# Reading a nanobody interface on an ester cyclase, one edit at a time

A lysine stood out on a helix of the target, an ester cyclase from Streptomycetaceae: a long, positively charged side chain in a site otherwise made of hydrophobic and mostly neutral polar residues. The binder facing it was a nanobody (VHH). Every structure and every verdict on binding here was computed, not measured.

Target sequence: MPTTLTAEQQREVIEKVFHEGLDLGDLSAADRYLTADFRNNGSHDDSMRGPEAFKHTIKIQQSAFSDIRYEILDFISMGDKAAIRWVMHGKHTGPFIGIPATGLQVQHQAIIWFRFEGDRIAERWGIVDNFTLERFLKSGGKPVGPLTPAGANGGPGAGKPAA

Starting nanobody: EVQLVESGGRLVRTGGSLRLSCAASGDTASIIVIGWFRQAPGKEREVVAEIVRNSGKAWHADFVKGRFTISRDNAKNTVYLQMNSLKPEDTAVYYCAAERIYNTELGYNHWGQGTQVTVSS

A model of the two together, with the target as the first chain:
């Protein structure tokens, strides 16, 4: 009978899939850590099944960025489910989200939820913060805050004398 | 649109070497991966090797490791398959194919016409 992994075992699988697959670009990591019917829920195209969905992600990342390093910032677990917050560090060396290579060093963040079947990941739900990344890349690398709207405060020249 | 044209397939002796070329044209900036595939008569098409266009990261099928090497020259928009220590079972039509970043369908959606490789004993 497949057993539910402990939280620490779940974290270890997630760390391995991110390091071996995403950091190192090893396509076979998808076959080692995902179920044959793996689902990448919440993507634009959720019709792809199994490890091929993750192999496609690896190929996109390897095409868009160099010096890729994923870092897990937070981890929580209950039963067969786990969630993480991650940041990806890399250099933007190829097209991504419709933006040509900028050469900029990026930090790209997401929150991802996983469901396990036995010792393998069976489903993923996630929200990836492409909005902040897009604004950063289009601004030429200026830090952008998600909570501070441009022009919300009075700017220089407020209250200029009438002529 | 992307166009792929293979060349270099020919008859070679067992133990010989051969280099295949896959020239890409059109919207080549959208290509993320180019792969070499082969199909022998009566057999399923199988992946031989894949390469990420801009980084050069490559993967090879186990049955060709140590014998075949995929490489690329982005200045020429060309991907190569160097085939060494050829065996009669390597006889097949070899295809190159591309996966593009802007494709709504995942996987290889652009294919060349193929080039015949024949390995004689």
């Amino acid at each position: 009978m497949p057993t539910t992994l402990t939280a620490e075992q779940q974290r270890e699988v997630i760390e391995k899939v991110f390091h071996e697959g995403l950091d190192l670009g090893d396509l076979s990591a998808a076959d080692r850590y995902l179920t044959a019917d793996f689902r990448n829920n919440g993507s634009h195209d959720d019709s792809m099944r199994g490890p091929e969905a993750f192999k496609h992600t690896i190929k996109i990342q390897q095409s868009a960025f160099s010096d890729i390093r994923y870092e897990i910032l937070d981890f929580i677990s209950m039963g067969d489910k786990a969630a993480i917050r991650w940041v990806m560090h890399g250099k933007h060396t190829g097209p991504f989200i419709g933006i040509p290579a900028t050469g900029l060093q990026v930090q790209h963040q997401a929150i991802i939820w996983f469901r396990f079947e036995g010792d393998r990941i069976a489903e993923r739900w996630g929200i990836v913060d492409n909005f902040t990344l897009e604004r950063f890349l289009k601004s030429g690398g200026k830090p952008v805050g998600p909570l501070t709207p441009a022009g919300a405060n009075g700017g220089p020249g407020a209250g200029k004398p009438a002529a | 649109e992307v166009q792929l044209v293979e060349s270099g397939g020919r008859l070679v002796r067992t133990g010989g070497s051969l280099r295949l070329s896959c020239a890409a044209s059109g919207d080549t900036a959208s290509i993320i991966v180019i792969g070499w595939f082969r199909q022998a008569p009566g057999k399923e098409r199988e992946v031989v090797a894949e390469i990420v266009r801009n980084s050069g990261k490559a993967w090879h099928a186990d049955f060709v490791k140590g014998r075949f090497t995929i490489s690329r020259d982005n200045a020429k928009n060309t991907v190569y398959l160097q085939m060494n220590s050829l065996k009669p079972e390597d006889t097949a039509v070899y295809y190159c194919a591309a996966e593009r970043i802007y494709n709504t369908e995942l996987g290889y959606n652009h294919w060349g016409q193929g080039t015949q490789v024949t390995v004689s004993s």

Numbering runs sequentially along each chain and follows no antibody scheme. The lysine, target K59, shared a helical stretch with H56, I60, Q62 and S63. The site also took in L24, G25 and L27, and a loop running from T93 to G98.

In the starting design, the binder's CDR2 faced K59, Q62, S63 and the region around G25, while CDR1 lay against the helix and CDR3 reached H56 and P95. Each variant below carried one edit and was compared with its parent, the best design up to that point.

## 1. I101W

Carrying I101W, the binder was predicted to be stronger than its parent. In CDR3, isoleucine had rested against target P95. Tryptophan kept that contact and extended to G98, while binder N54 gained a hydrogen bond to the backbone of target T93. Proline and glycine offer surfaces that a flat ring can lie against, so the indole probably covered this loop better. The edit was carried forward.

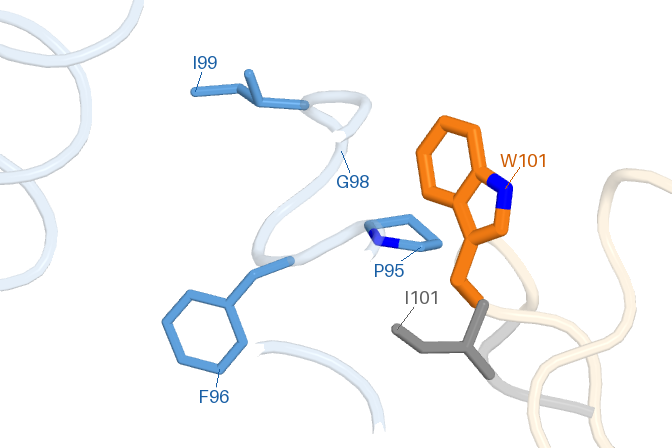
I101W, with the old side chain in gray, the new one in orange, and target P95, F96, G98 and I99 in blue. Here and below, any dashes link polar atoms that lie close in one sampled model; the text goes by what most predictions agree on, which may be fewer bonds.

## 2. W59S

W59S appeared highly detrimental to predicted binding. This CDR2 tryptophan had hydrogen-bonded to the backbone of target G25 and lain against L27, K59 and Q62. With serine, the binder could not be placed reliably on the target. A small hydroxyl side chain presumably had neither the reach for that bond nor the surface to replace the ring. W59 stayed.

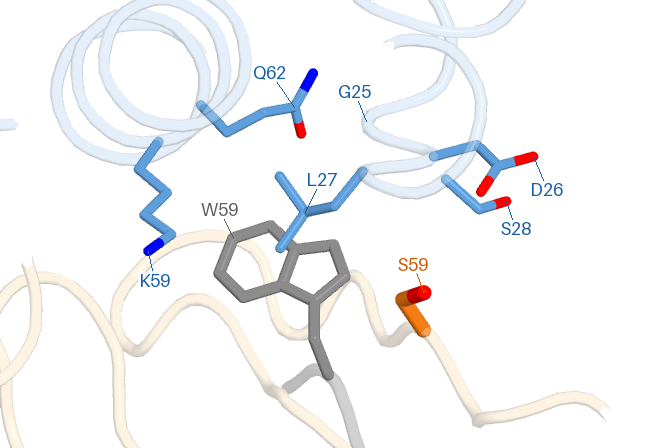
Binder W59S beside target G25, L27, K59 and Q62.

## 3. K57H

In the K57H variant, the binder's modelled hold on the target was far weaker. Binder K57, in CDR2, had run alongside target G25 and Q62 and donated a hydrogen bond to the backbone of L24. The variant gave no dependable pose. Histidine is shorter, stiffer and mostly uncharged, and probably could not reach the backbone as lysine did. The edit was dropped.

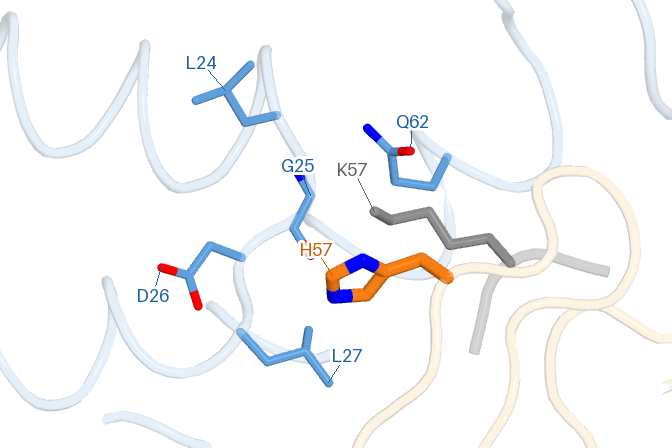
K57H among target L24, G25, L27 and Q62.

## 4. K57T

With K57T, the binder was expected to be much weaker than the parent. No convincing arrangement of the complex emerged. Threonine can donate a hydrogen bond, but its short, branched side chain seemed unlikely to stretch past target G25 and Q62 to L24. The parent kept its lysine.

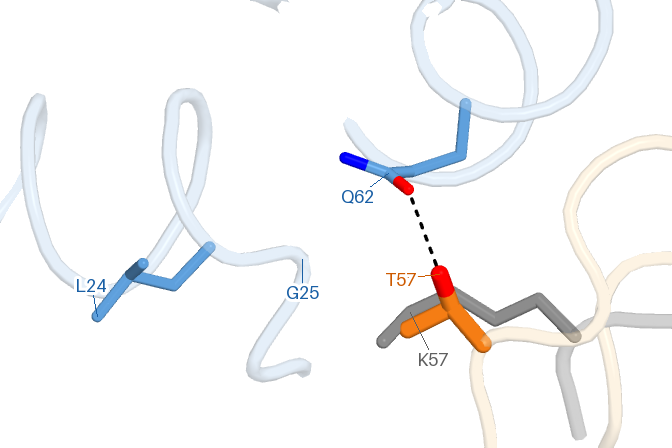
K57T near target L24, G25 and Q62.

## 5. S55K

S55K looked severely harmful to computed binding. The CDR2 serine had only grazed target Q62, yet with lysine the binder's placement became uncertain. Losing so slight a contact did not explain the result, although a long, charged side chain may have crowded the interface or disturbed the CDR2 turn. Serine was retained.

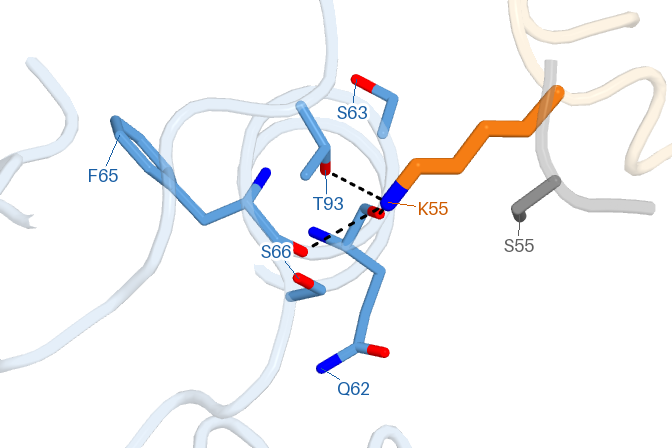
S55K with target Q62, S63, F65, S66 and T93.

## 6. K57D

The K57D variant's predicted grip on the target was far weaker. There was no trustworthy pose to inspect. Aspartate shortened the side chain and reversed its charge, and a carboxylate cannot donate the hydrogen bond that lysine had offered the backbone of target L24. Since histidine and threonine had also fared badly, charge reversal was unlikely to be the whole cause. The edit was discarded.

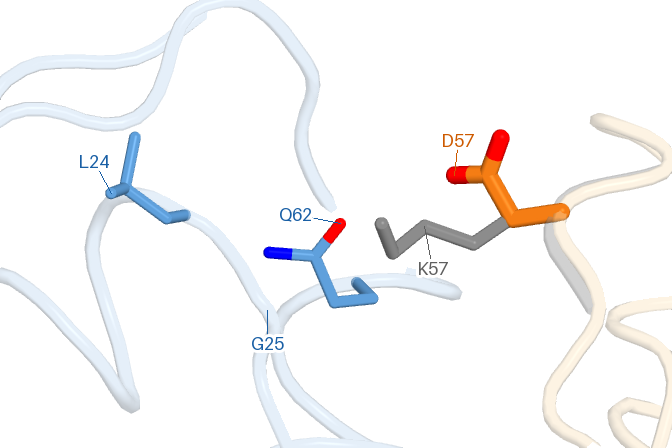
K57D laid onto the parent's pose, beside target L24, G25 and Q62.

## 7. E99L

Carrying E99L, the binder was computed to be stronger than its parent. The CDR3 glutamate had both touched and hydrogen-bonded to target H56. Leucine gave up the bond, stayed against H56 and added contact with target K59. A histidine ring and the carbon stem of a lysine can both accommodate a nonpolar neighbour, and burying glutamate's charge may have cost more than its hydrogen bond repaid. E99L joined I101W in the parent.

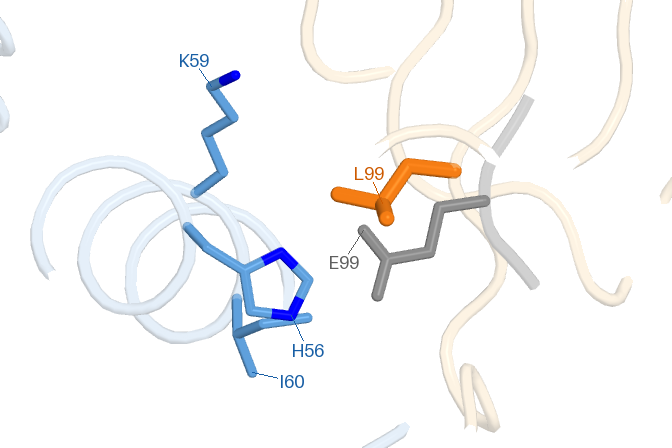
E99L facing target H56, K59 and I60.

## 8. K57S

K57S appeared strongly detrimental to modelled binding. Serine merely brushed target Q62, losing lysine's hydrogen bond to L24 and its contact with G25. Elsewhere, binder W59 lost contact with target Q62, and binder L99 with target K59. Histidine, threonine, aspartate and serine all lacked lysine's combination of length and positive charge, which suggested a common cause. The parent was unchanged.

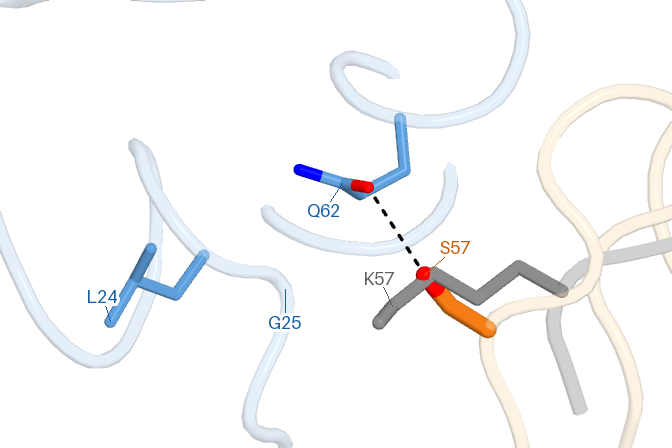
K57S alongside target L24, G25 and Q62.

## 9. Y108R

In the Y108R variant, the binder's predicted hold on the target was stronger. The CDR3 tyrosine had made only glancing contact with target K59, and arginine found no lasting partner on the target, but the pose shifted. Binder W101 gained a hydrogen bond to the backbone of target P95 and contact with F96, while binder E50 settled against target K59.

In exchange, binder N54 lost its hydrogen bond to the backbone of target S63, and binder L99 and L106 parted from target K59 and M48, respectively. The benefit therefore seemed indirect, and the contacts did not reveal why arginine moved the binder. Y108R was carried forward with I101W and E99L.

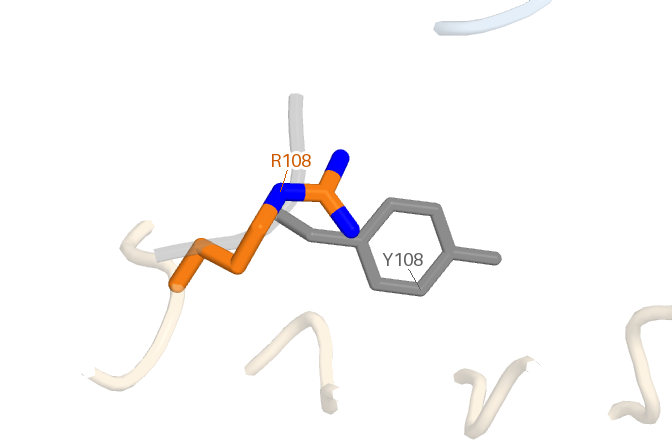
Y108R with the old binder laid onto the new pose and no target residue near enough to draw.

## 10. W101L

With W101L, the binder was predicted to be weaker than the parent. Tryptophan had by now spanned target P95, F96, I97 and G98, and hydrogen-bonded to the P95 backbone. Leucine only skimmed P95 and F96. Binder I32 also lost contact with P95, binder N103 lost its backbone bond to G98, and binder E50 no longer packed against target K59.

Binder V52, N54 and L99 regained contacts along the target helix, evidently without making up the difference. Like the original isoleucine, leucine was hydrophobic but lacked the broad ring and NH donor that seemed to suit this loop. W101 stayed.

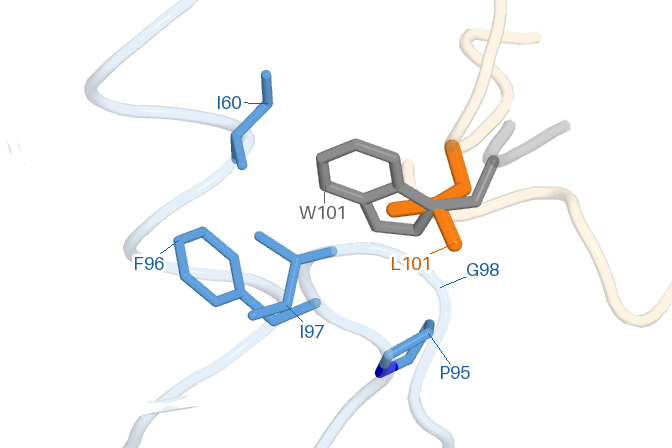
W101L beside target I60, P95, F96, I97 and G98.

## 11. E50N

E50N looked very damaging to predicted binding. The CDR2 glutamate had lain against target K59 and formed a salt bridge with it. With asparagine, the complex had no well-defined pose. A shorter, neutral amide cannot form that ion pair, which was the likely reason. The edit was set aside.

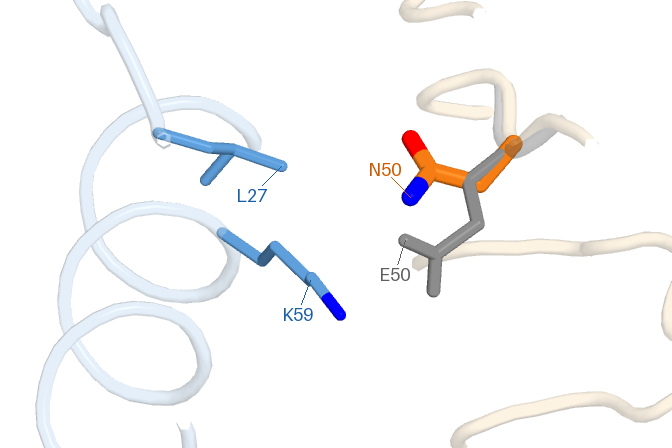
E50N laid onto the parent's pose, with target L27 and K59.

## 12. V52R

In the V52R variant, the binder's computed hold was much weaker. This CDR2 valine had sat against target S63, and arginine left the binder without a reliable placement. The far larger side chain probably did not fit so close to the helix, and it may also have brought positive charge near target K59. Valine was kept.

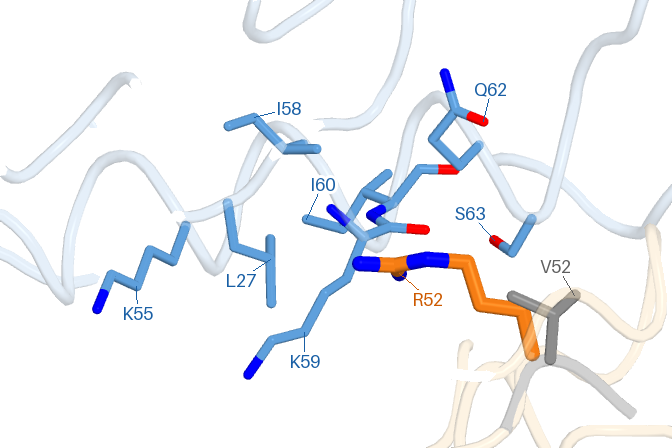
V52R laid onto the parent's pose, among target residues including K55, K59, Q62 and S63.

## 13. V52G

Carrying V52G, the binder was expected to be far weaker than its parent. Again no pose could be trusted. Glycine removed the side chain that had met target S63 and may have loosened the CDR2 backbone. Taken with the arginine result, this suggested a space that needed filling, but only by something compact. The edit was not kept.

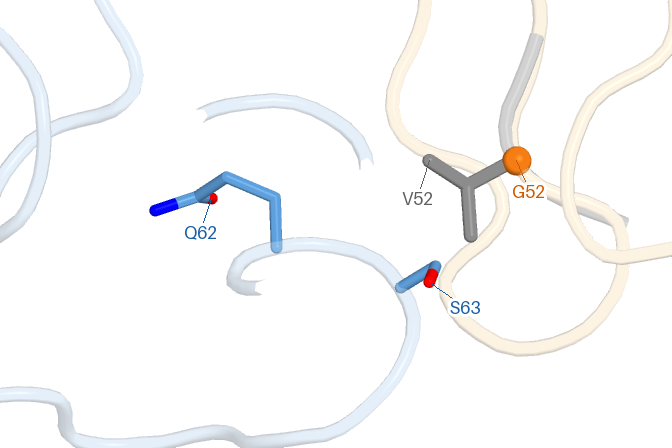
V52G laid onto the parent's pose, next to target Q62 and S63.

## 14. L99V

L99V appeared highly detrimental to modelled binding. Valine still touched target H56, as leucine had, but the pose shifted. Binder W101 lost its hydrogen bond to target P95 and its contacts with F96 and I97. Leucine had now outranked both a charged residue and a shorter hydrophobic one, so nonpolar character and reach both seemed to matter, the latter perhaps by positioning CDR3. L99 remained.

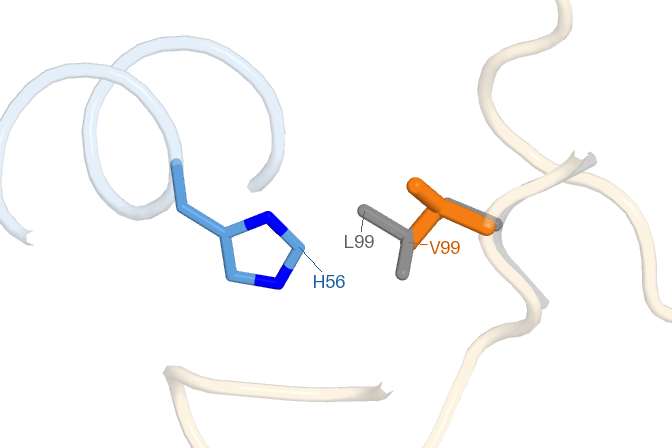
L99V against target H56.

## 15. T104Y

The T104Y variant's predicted hold on the target was weaker. At this CDR3 position, threonine and tyrosine alike made only marginal contact with target I97, and binder N54 regained its hydrogen bond to the backbone of target S63. These contacts did not account for the decline. Threonine was retained.

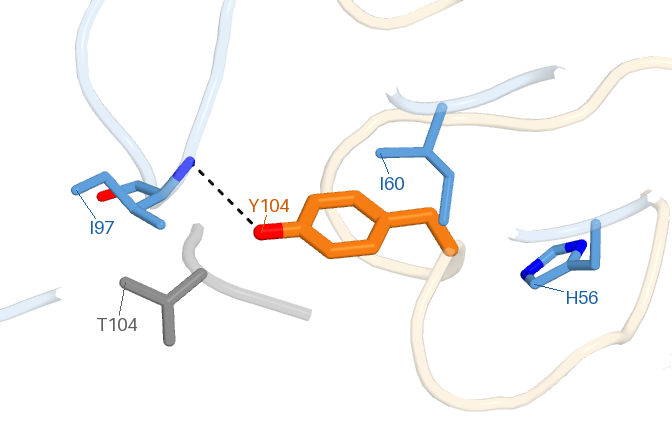
T104Y with the old binder laid onto the new pose, near target H56, I60 and I97.

## 16. N103L

With N103L, the binder was computed to be far weaker than the parent. The backbone of this CDR3 asparagine had hydrogen-bonded to the backbone of target G98, whereas leucine made no persistent contact. Binder L99 lost target H56 and binder W101 lost its bond to target P95, although the bond from binder N54 to target S63 returned. Leucine has the same backbone groups, so asparagine's side chain may have helped shape the loop that presented them. N103 stayed.

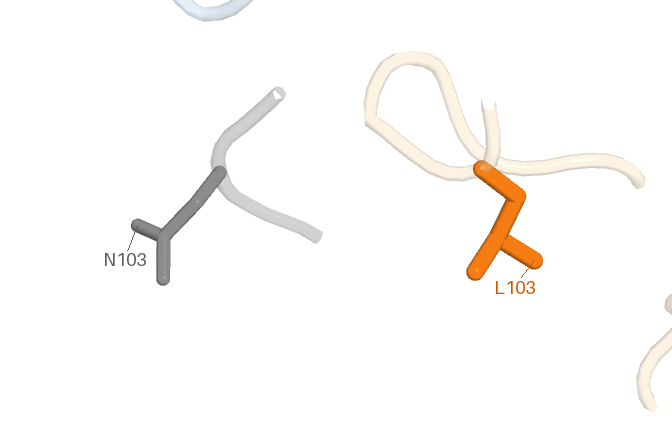
N103L with the old binder laid onto the new pose and no target residue close enough to show.

## 17. E50D

E50D looked severely detrimental to predicted binding. Glutamate's salt bridge and packing with target K59 gave way to a complex with no dependable pose. Aspartate kept the negative charge but was shorter by a methylene group, as asparagine had been. Charge alone thus appeared insufficient without the length to deliver it. The edit was dropped.

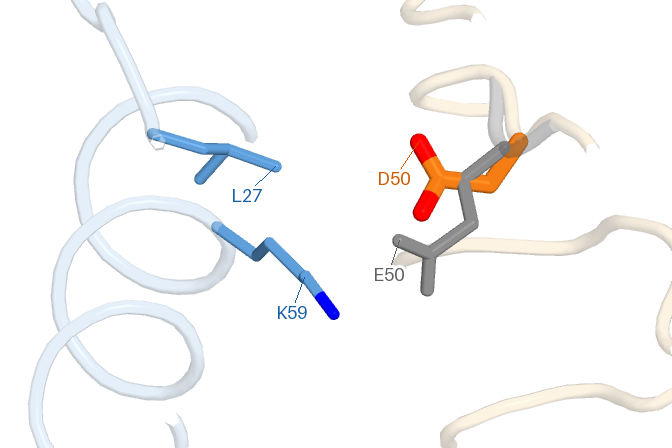
E50D laid onto the parent's pose, beside target L27 and K59.

## The final design and what the target wants

The best design was variant 9, carrying E99L, I101W and Y108R. Its predicted binding was far better than that of the start, and its interface was modelled with confidence.

Final nanobody: EVQLVESGGRLVRTGGSLRLSCAASGDTASIIVIGWFRQAPGKEREVVAEIVRNSGKAWHADFVKGRFTISRDNAKNTVYLQMNSLKPEDTAVYYCAALRWYNTELGRNHWGQGTQVTVSS

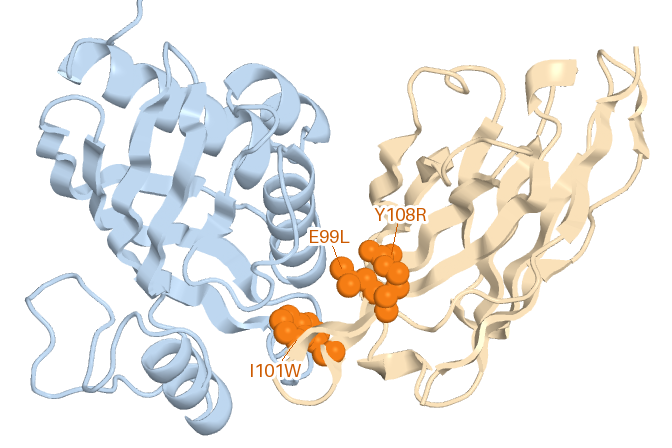
The whole final complex, with the target in pale blue, the binder in pale orange, and the side chains changed by E99L, I101W and Y108R as orange spheres.

In CDR2, the predictions favored a precise fit. Binder position 50 called for glutamate, with both the charge and the reach to pair with target K59. Binder W59 supplied a broad ring against target L27, K59 and Q62, along with a hydrogen bond to the G25 backbone. Position 57 did best with a long lysine beside target G25 and Q62, although its earlier bond to L24 was not among the final contacts, and position 52 with a compact valine against target S63.

In CDR3, the predictions favored tryptophan at 101 across the target's P95 to G98 loop, leucine at 99 against target H56, and asparagine at 103, whose backbone paired with that of target G98. Arginine was preferred to tyrosine at 108, apparently through its effect on the pose. Binder I32 in CDR1 and L106 in CDR3 added hydrophobic contact around target I60, but neither was varied.

The predictions disfavored shorter side chains at binder positions 50, 57, 59, 99 and 101, and either extreme of size at 52. They also went against lysine at 55, leucine at 103 and tyrosine at 104, where a side chain that scarcely met the target still could not be changed freely.